# Minibinder design against an MmpS family membrane protein

The target is an MmpS family membrane protein from Chitinophaga.

Target sequence: MKLSQKLLLLSTLLLALFFTACKGKKDDPAPSGHKVKFKAIATAGSKITNTQFGASGGEVTSASNLNVTTWESPEVTYPGNVVSVYLGVGGDGKDANAVLKAQIYVDGVLKKESVTTGTVFIANVIYTF

Starting binder sequence: NEKLQKYLDEFQKKFQKQFKKYIKRFSKKGEKEKSRELYKEFNETFSKSFKEAEKIALELLSQ

A model of the two together, with the target as the first chain:
């Protein structure tokens, strides 16, 4: 057996052990990926005007000309091979103390949040699976 | 992927800070209607820059 073939067999064996360890969790529908929802929440009187979200290597969904104080995406299921997701939010705070929160929820759980303050709302948030 | 998340957090914070400073200059000049175009440009620029930052981070972590 050549050296390269031994390395390939060892690599395959290690991957098999890794997969066995990963299947110790209950109800893990790995093929379906992750259910993600994006949210933006602003101080009352403020305005969210633009959102954009997607995966690092995937399609991008954008909304513009919004006039809301809270916004959320539809729930999106990303394949299990997606490395990360992101949200970008723009808008106008009502005053210097206004707050914008940009949030990523995965499977109903808040995983990442970015916060900005003031009259210029620029917030982006990235979550890696 | 904790190391990847930390790298991308630093990128996100720097990107957000730099763009916010840029947009504030226009707000002080009283050009608020142009800010909606700048918010769209921010989101598009972030999307492209994030893809490149992720690529670089993954290459560095594979060393």
């Amino acid at each position: 057996m050549k050296l390269s073939q031994k390395l390939l067999l060892l690599s395959t064996l290690l991957l098999a052990l890794f997969f066995t360890a990963c299947k110790g969790k209950k109800d893990d529908p790995a093929p379906s990926g992750h259910k993600v929802k994006f949210k933006a929440i602003a101080t009352a009187g403020s305005k969210i005007t633009n959102t954009q979200f997607g995966a690092s290597g995937g399609e991008v969904t954008s909304a513009s000309n919004l006039n809301v104080t809270t916004w959320e995406s539809p729930e999106v299921t990303y394949p299990g091979n997606v490395v990360s997701v992101y949200l970008g939010v723009g808008g106008d705070g009502k005053d210097a103390n206004a707050v914008l929160k940009a949030q990523i929820y995965v499977d109903g759980v808040l995983k990442k949040e970015s916060v900005t303050t003031g009259t210029v709302f620029i917030a982006n948030v990235i979550y890696t699976f | 992927n904790e190391k990847l998340q930390k790298y991308l957090d630093e990128f996100q914070k720097k990107f957000q800070k730099q763009f916010k400073k840029y947009i504030k200059r226009f707000s002080k000049k009283g050009e608020k209607e142009k800010s909606r175009e700048l918010y769209k440009e921010f989101n598009e620029t972030f999307s492209k820059s994030f893809k490149e930052a992720e690529k670089i981070a993954l290459e560095l972590l594979s060393q």

All structures here are computed, and each verdict on binding is a prediction from a modelled interface rather than a measurement.

## S47P

Binder S47, in helix 2, hydrogen-bonds to target Y86 and lies against it. With proline here, the design is a better predicted binder, and it becomes the parent.

P47 gives up the hydrogen bond but rests on target Y86 and V60. The pose shifts: binder F42 and F46 reach target G88, while binder Y39 loses its bond to target D92, and binder R36 moves away from the like-charged target K47. The nonpolar ring may suit this patch, and proline's tendency to bend a helix may help reseat its neighbours.

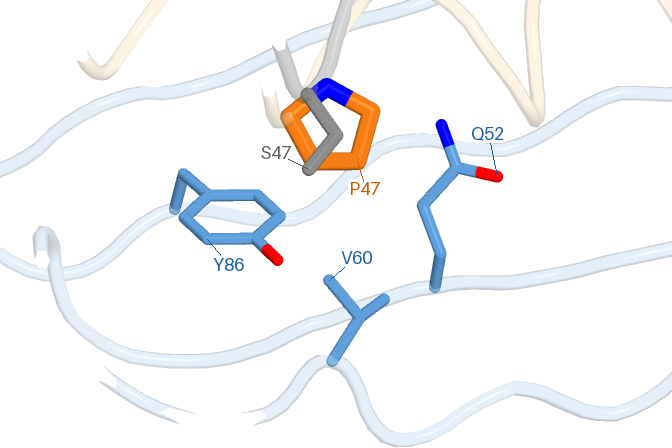
S47P near target Q52, V60 and Y86, with the old binder laid onto the new pose, the old side chain gray, the new one orange and target residues blue. Dashes in these pictures mark polar contacts in a single prediction; the description keeps to bonds found in a majority of the models.

## N1S + E37K + N43A

Binder N1 forms backbone hydrogen bonds with target T128 and F129. In helix 2, E37 has no lasting target contact, while N43 bonds to target N50 and touches target Q52. Together, the edits make the design far less likely to bind, by the model, and the parent stays.

No reliable pose emerges, so there are no new contacts to read. This design cannot separate the effects of the shorter terminal side chain, the charge reversal and the removed amide.

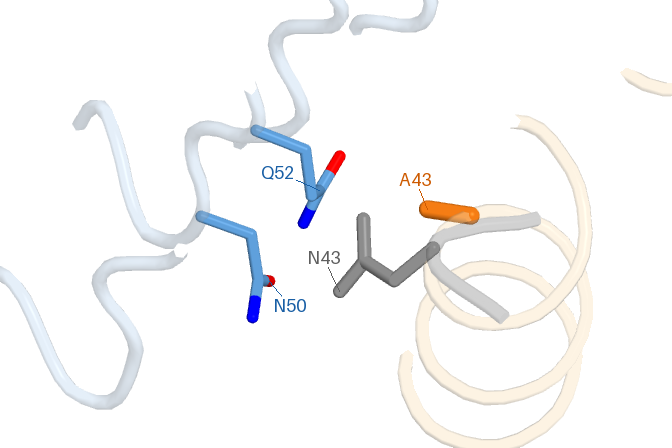
The N43A edit beside target N50 and Q52.

## E54Q

Binder E54, late in helix 2, hydrogen-bonds to target S56 and S84 and touches target V83. The modelled interaction gets much weaker with glutamine, so the edit is dropped.

The model cannot place this binder with confidence. Glutamine has nearly the same shape as glutamate, which points to the charge: a carboxylate is a stronger acceptor for serine hydroxyls than a neutral amide.

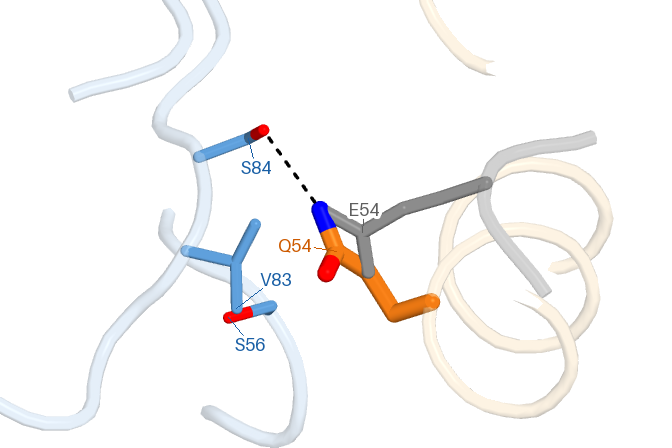
E54Q with target S56, V83 and S84.

## F15M + Y22F + I56V

In binder helix 1, F15 only grazes target N124, and Y22 has no consistent partner on the target. I56, in helix 2, rests on target F19. The combination is a far poorer predicted binder and is not kept.

Again the binder finds no dependable pose. The edits look conservative, but each trims a side chain, and they may disturb packing within the binder as well as against the target. None can be singled out.

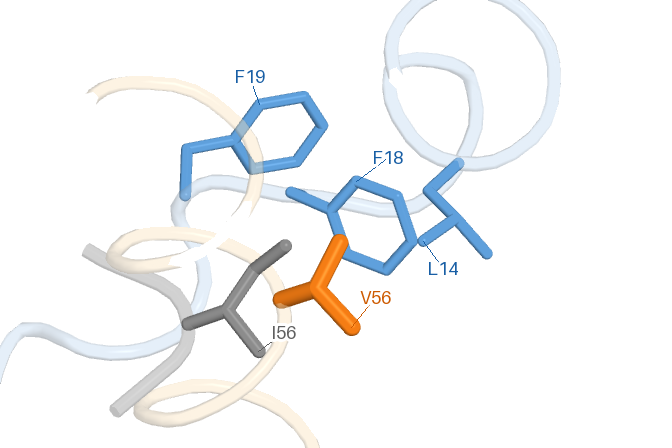
The I56V edit near target L14, F18 and F19.

## S35K

Binder S35, in helix 2, makes no sustained contact with the target. Lysine is expected to help, and this design is the new parent.

K35 forms a salt bridge with target D92. The likely reason for the gain is that a long, positive side chain reaches an acid that serine could not. Other contacts adjust too, with binder F42 exchanging target N124 for V89 and binder P47 picking up target Q52.

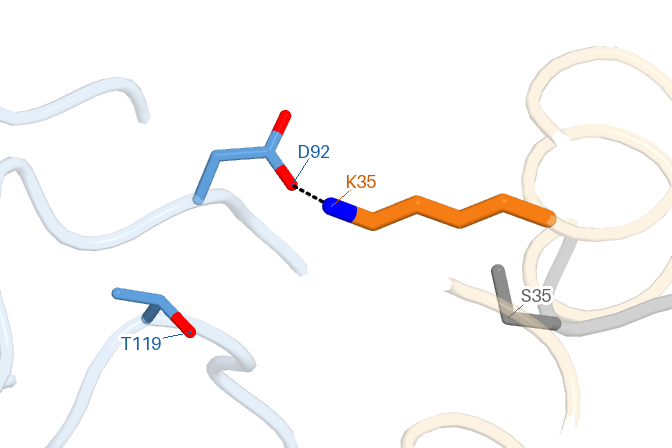
S35K with target D92 and T119.

## Q12R

Binder Q12, in helix 1, hydrogen-bonds to target S114 and to both the backbone and side chain of target N124. By the model, the arginine version is less likely to bind, so Q12 stays.

R12 lies against target N124 and V125 but makes none of those bonds, and binder Q16 loses its bond to the backbone of target V115. Glutamine can both donate and accept hydrogen bonds, which probably suits the exposed edge of a strand better than arginine's longer, donor-only side chain.

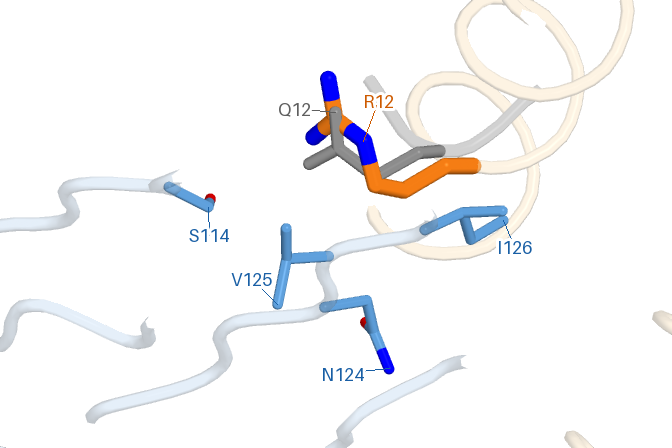
Q12R among target S114, N124, V125 and I126.

## N1S + K24E + K51A

Binder N1 holds target T128 and F129 through its backbone, K24 in helix 1 touches target V120, and K51 in helix 2 has no regular target contact. The modelled interaction gets stronger, and all three edits pass into the parent.

The edited positions keep the contacts they had. Elsewhere, binder K20 trades a bond to target T116 for one to the backbone of target V120, binder Y39 regains target G90, and binder F42 regains target N124. Reduced positive charge or a steadier helix could contribute, but the contacts do not show which edit matters.

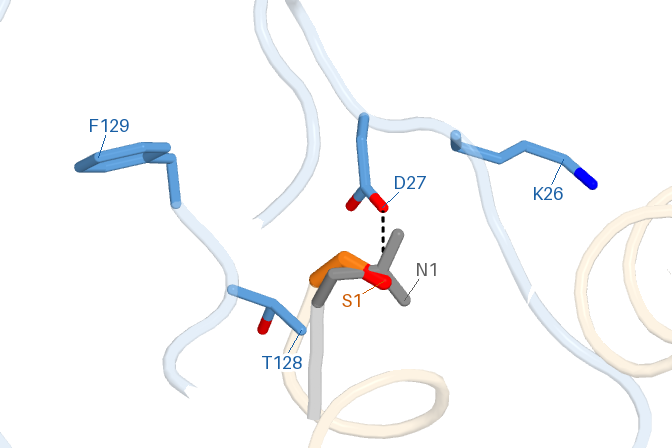
The N1S edit with target K26, D27, T128 and F129.

## Y22K

In the current parent, binder Y22 leans on target L3, in the target's N-terminal helix. Lysine leaves predicted binding about where it was, and the parent is unchanged.

K22 has no steady target partner. Since losing the contact with target L3 costs so little, that contact appears peripheral.

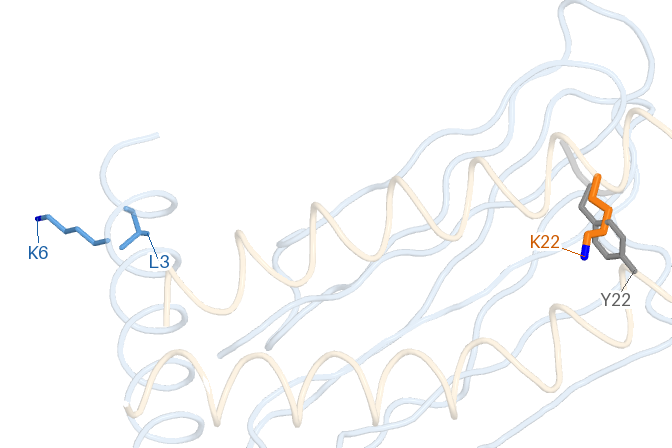
Y22K near target L3 and K6.

## F50L

Binder F50, in helix 2, sits against target S56, S84, Y86 and I126. The leucine design is about as likely to bind, by the model, and F50 is retained.

L50 keeps all of these partners except target S84, while binder E54 recovers its contacts with target S56 and V83. A sizeable hydrophobic side chain seems sufficient here, with or without a ring.

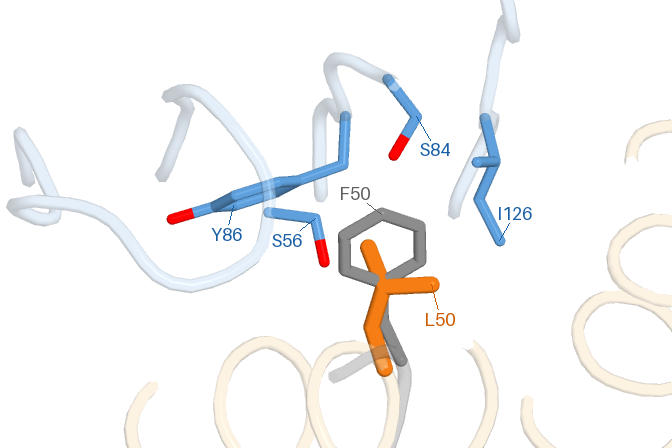
F50L against target S56, S84, Y86 and I126.

## F42N

Binder F42, in helix 2, covers target G88, V89, I122 and N124, and its backbone bonds to target Q52. Asparagine is expected to hurt badly and is not carried forward.

N42 touches only target I122, and binder F46 also loses target G88. A glycine in a strand leaves room for a large, flat side chain to lie close to the backbone. A short polar one probably leaves that space unfilled.

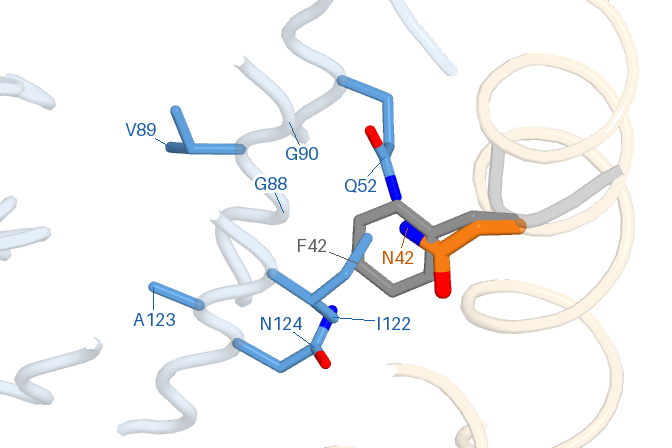
F42N with target Q52, G88, V89, I122 and N124.

## R36M + N43A + F50L

All three edits are in binder helix 2. R36 hydrogen-bonds to target N65, N43 bonds to target N50 and touches target Q52, and F50 covers target S56, S84, Y86 and I126. The modelled interaction is essentially unchanged, so the parent stands.

In a shifted pose, M36 has no stable contact, A43 touches only target Q52, and L50 keeps most of its patch. The bonds to target N65 and N50 look dispensable, although gains and losses could be cancelling.

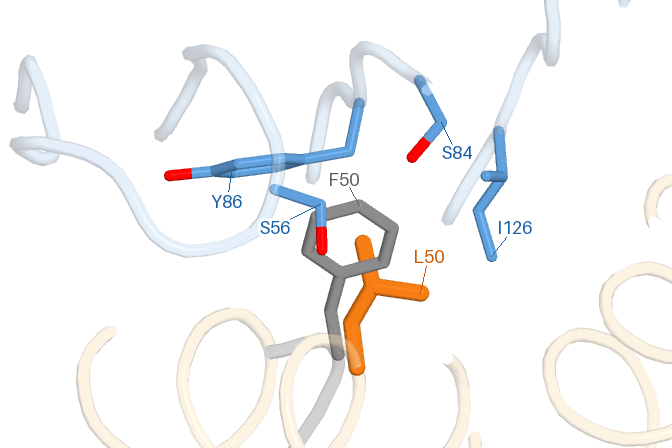
The F50L edit in this combination, with target S56, S84, Y86 and I126.

## N43A

This edit alone removes the amide with which binder N43 bonds to target N50 and rests against target N50 and Q52. The design is neither a better nor a poorer predicted binder, and N43 remains.

A43 still touches target Q52, and binder F46 gains target L87. The bond to target N50 therefore seems to add little. N1S and N43A have now each appeared without a predicted penalty, which casts suspicion on E37K, or on the combination, in N1S + E37K + N43A. That design had a different parent, so this is tentative.

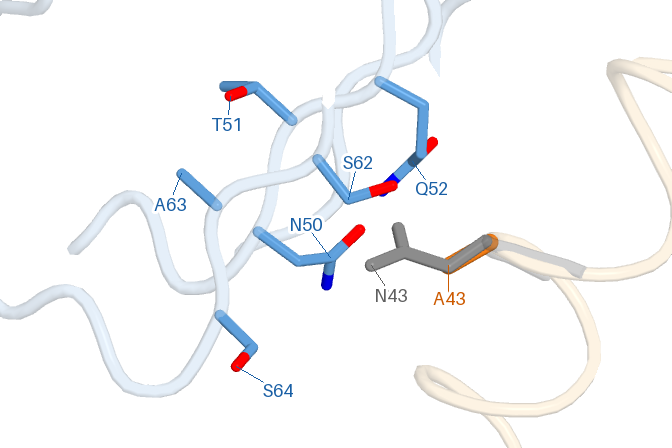
N43A near target N50, T51, Q52 and S62.

## F15R

Binder F15 makes only glancing contact with target N124. Arginine makes the design much less likely to bind, by the model, and is set aside.

R15 finds no lasting partner and the pose moves. Binder F42 loses target V89, binder F46 loses target G88, and binder K20 loses target I122. F15's own target contact is too slight to explain this. Its ring may instead support the packing of the two helices, a role that a charged side chain would fill poorly.

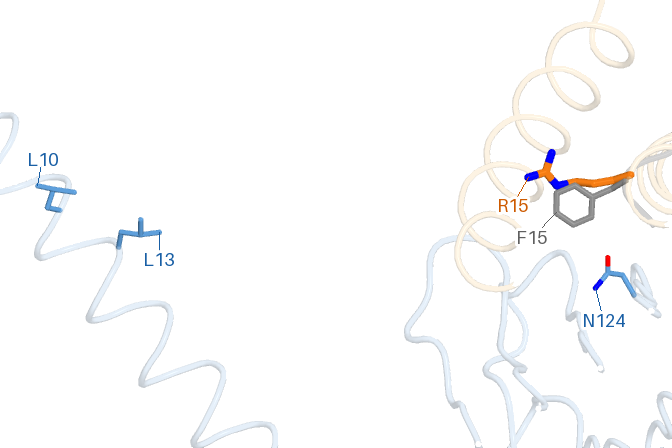
F15R with target L10, L13 and N124.

## Q5Y

Binder Q5, early in helix 1, hydrogen-bonds to the backbone of target I126 and T128 and to the T128 side chain. It also lies against target K112 and Y127. With tyrosine the modelled interaction weakens sharply, and Q5 is kept.

Y5 merely touches target T128. As the pose shifts, binder S1 loses its bond to that residue and binder Q12 loses its bond to target S114. The glutamine amide apparently pins the helix to the strand's backbone in a way that a bulky ring cannot.

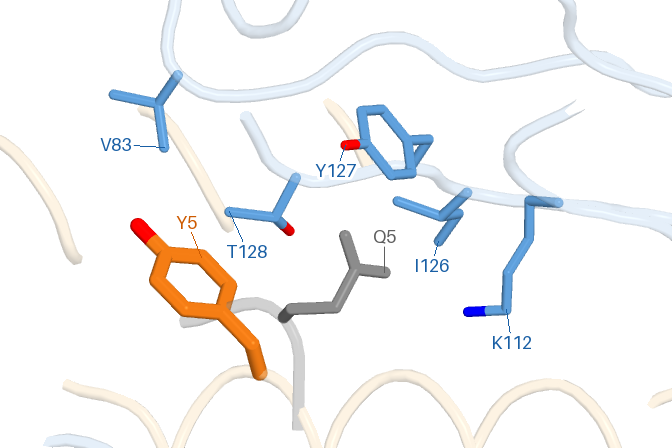
Q5Y with target K112, I126, Y127 and T128.

## F42N + T45E + E54Q

In binder helix 2, F42 covers the patch around target G88 and I122, T45 just brushes target L7, and E54 hydrogen-bonds to target S84. The result is a much poorer predicted binder, and none of the edits is adopted.

No trustworthy pose is found. F42N and E54Q each carried a large predicted penalty alone, so they could account for this outcome, leaving the effect of T45E unknown.

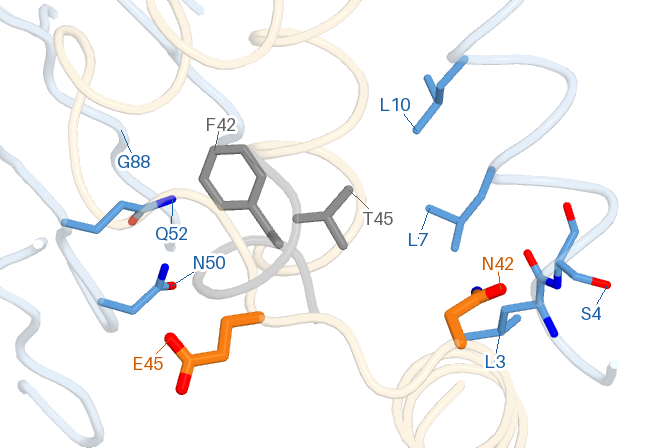
F42N and T45E laid onto the earlier design's pose, with target L3, L7, Q52 and G88.

## E54L

Binder E54 reaches the target through its hydrogen bond to target S84. Leucine is expected to hurt greatly, so the parent keeps its glutamate.

L54 rests on target F19 instead, the pose shifts, and binder F50 loses target S56. The new hydrophobic contact does not appear to replace the polar one. Taken with E54Q, this suggests that the site favors the carboxylate itself.

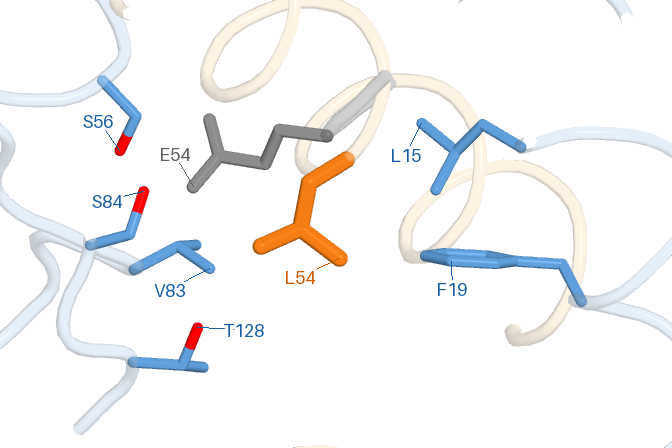
E54L with target F19, S56, V83 and S84.

## F42Y

The ring of binder F42 lies over target G88, V89, I122 and N124. Adding a hydroxyl makes no clear difference to predicted binding, and the parent carries on.

Y42 still covers target G88, I122 and N124, and it adds hydrogen bonds to target N124 and the backbone of target V89 and A123. These may only repay the cost of taking the hydroxyl out of water. Set beside F42N, the design suggests that the large ring is what matters.

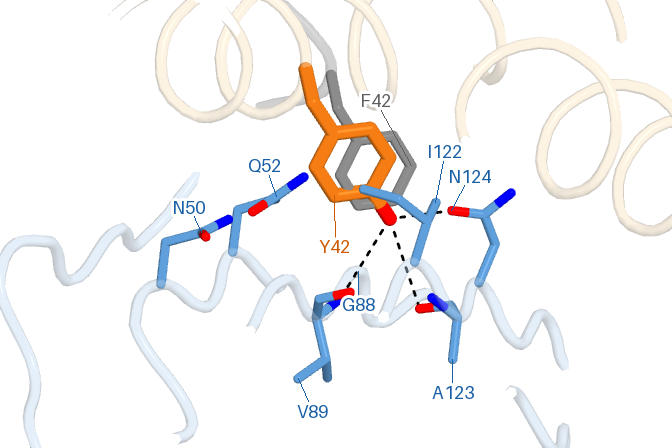
F42Y with target G88, V89, I122, A123 and N124.

## S1N

Binder S1 bonds to target T128 and F129 through its backbone, and this edit restores the starting asparagine. The modelled interaction holds roughly level, so S1 stays.

The pose shifts, but N1 makes the same bonds, as expected for contacts that do not use the side chain. The earlier gain from N1S + K24E + K51A therefore probably comes from K24E, K51A or both.

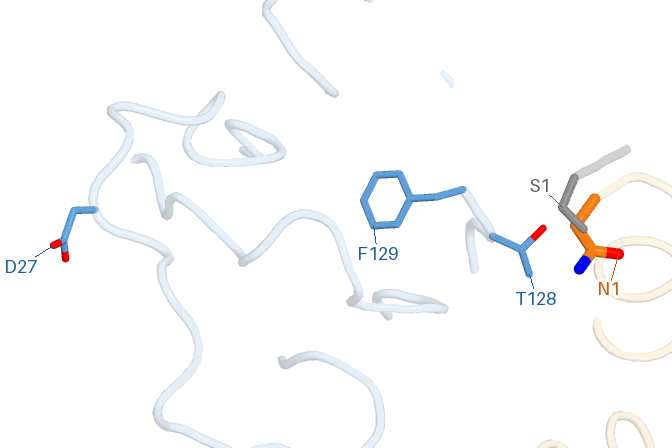
S1N beside target D27, T128 and F129.

## N43L

Binder N43 hydrogen-bonds to target N50 and sits against target N50 and Q52. The leucine design is a poorer predicted binder and does not replace the parent.

L43 touches target N50, Q52 and G88, and its backbone bonds to target Q52. However, the pose shifts, with binder F42 losing target G88 and V89 and binder F46 losing target G88. Because alanine is tolerated, the missing amide is an unlikely cause. More plausibly, leucine crowds the neighbouring rings off their patch.

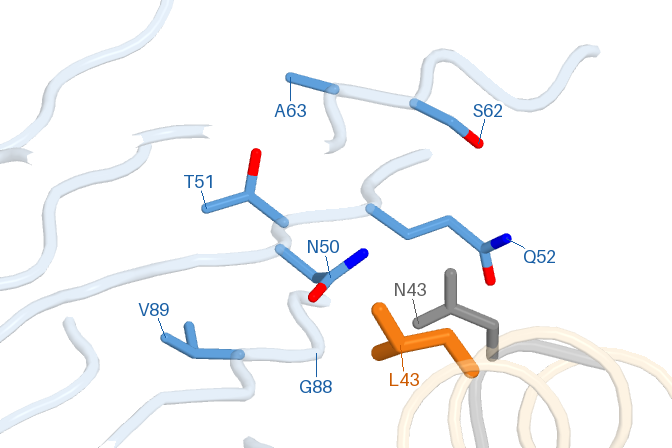
N43L with target N50, Q52, G88 and V89.

## The resulting design

The best design overall carries N1S + K24E + S35K + P47 in place of S47 + K51A. By the model, it is far more likely to bind than the starting design, and its interface is predicted with confidence.

Final binder sequence: SEKLQKYLDEFQKKFQKQFKKYIERFSKKGEKEKKRELYKEFNETFPKSFAEAEKIALELLSQ

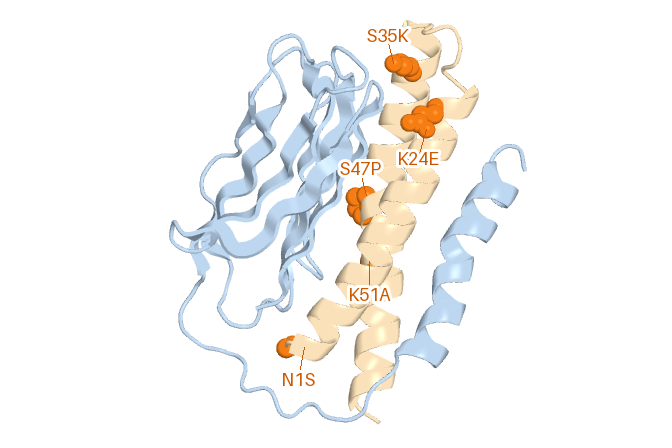
The whole final complex, with the target pale blue, the binder pale orange and the side chains that differ from the start as orange spheres.

## What this target wants

The predictions favor a binder that pairs polar contacts along a strand edge with hydrophobic cover across the sheet. In helix 1, glutamines at binder positions 5 and 12 bond along target N124 to T128, and the bulkier replacements tried are expected to hurt. Binder Q16 extends this network and binder D9 pairs with target K112, though neither is varied here.

In helix 2, the model favors an aromatic ring at binder position 42, over target G88 and I122, flanked by binder Y39 and F46. It prefers proline to serine at position 47, near target V60 and Y86, and accepts phenylalanine or leucine at position 50. Charged residues flank this patch: binder K35 for target D92, and binder E54 for target S84.

The predictions argue against neutralising binder E54, putting a small polar residue at position 42, crowding position 43 with leucine, or placing arginine at position 15, despite how little F15 touches the target. Binder positions 1 and 22 appear more forgiving. Throughout, added contacts are no guarantee of better predicted binding, especially when they displace the rings or the polar anchors.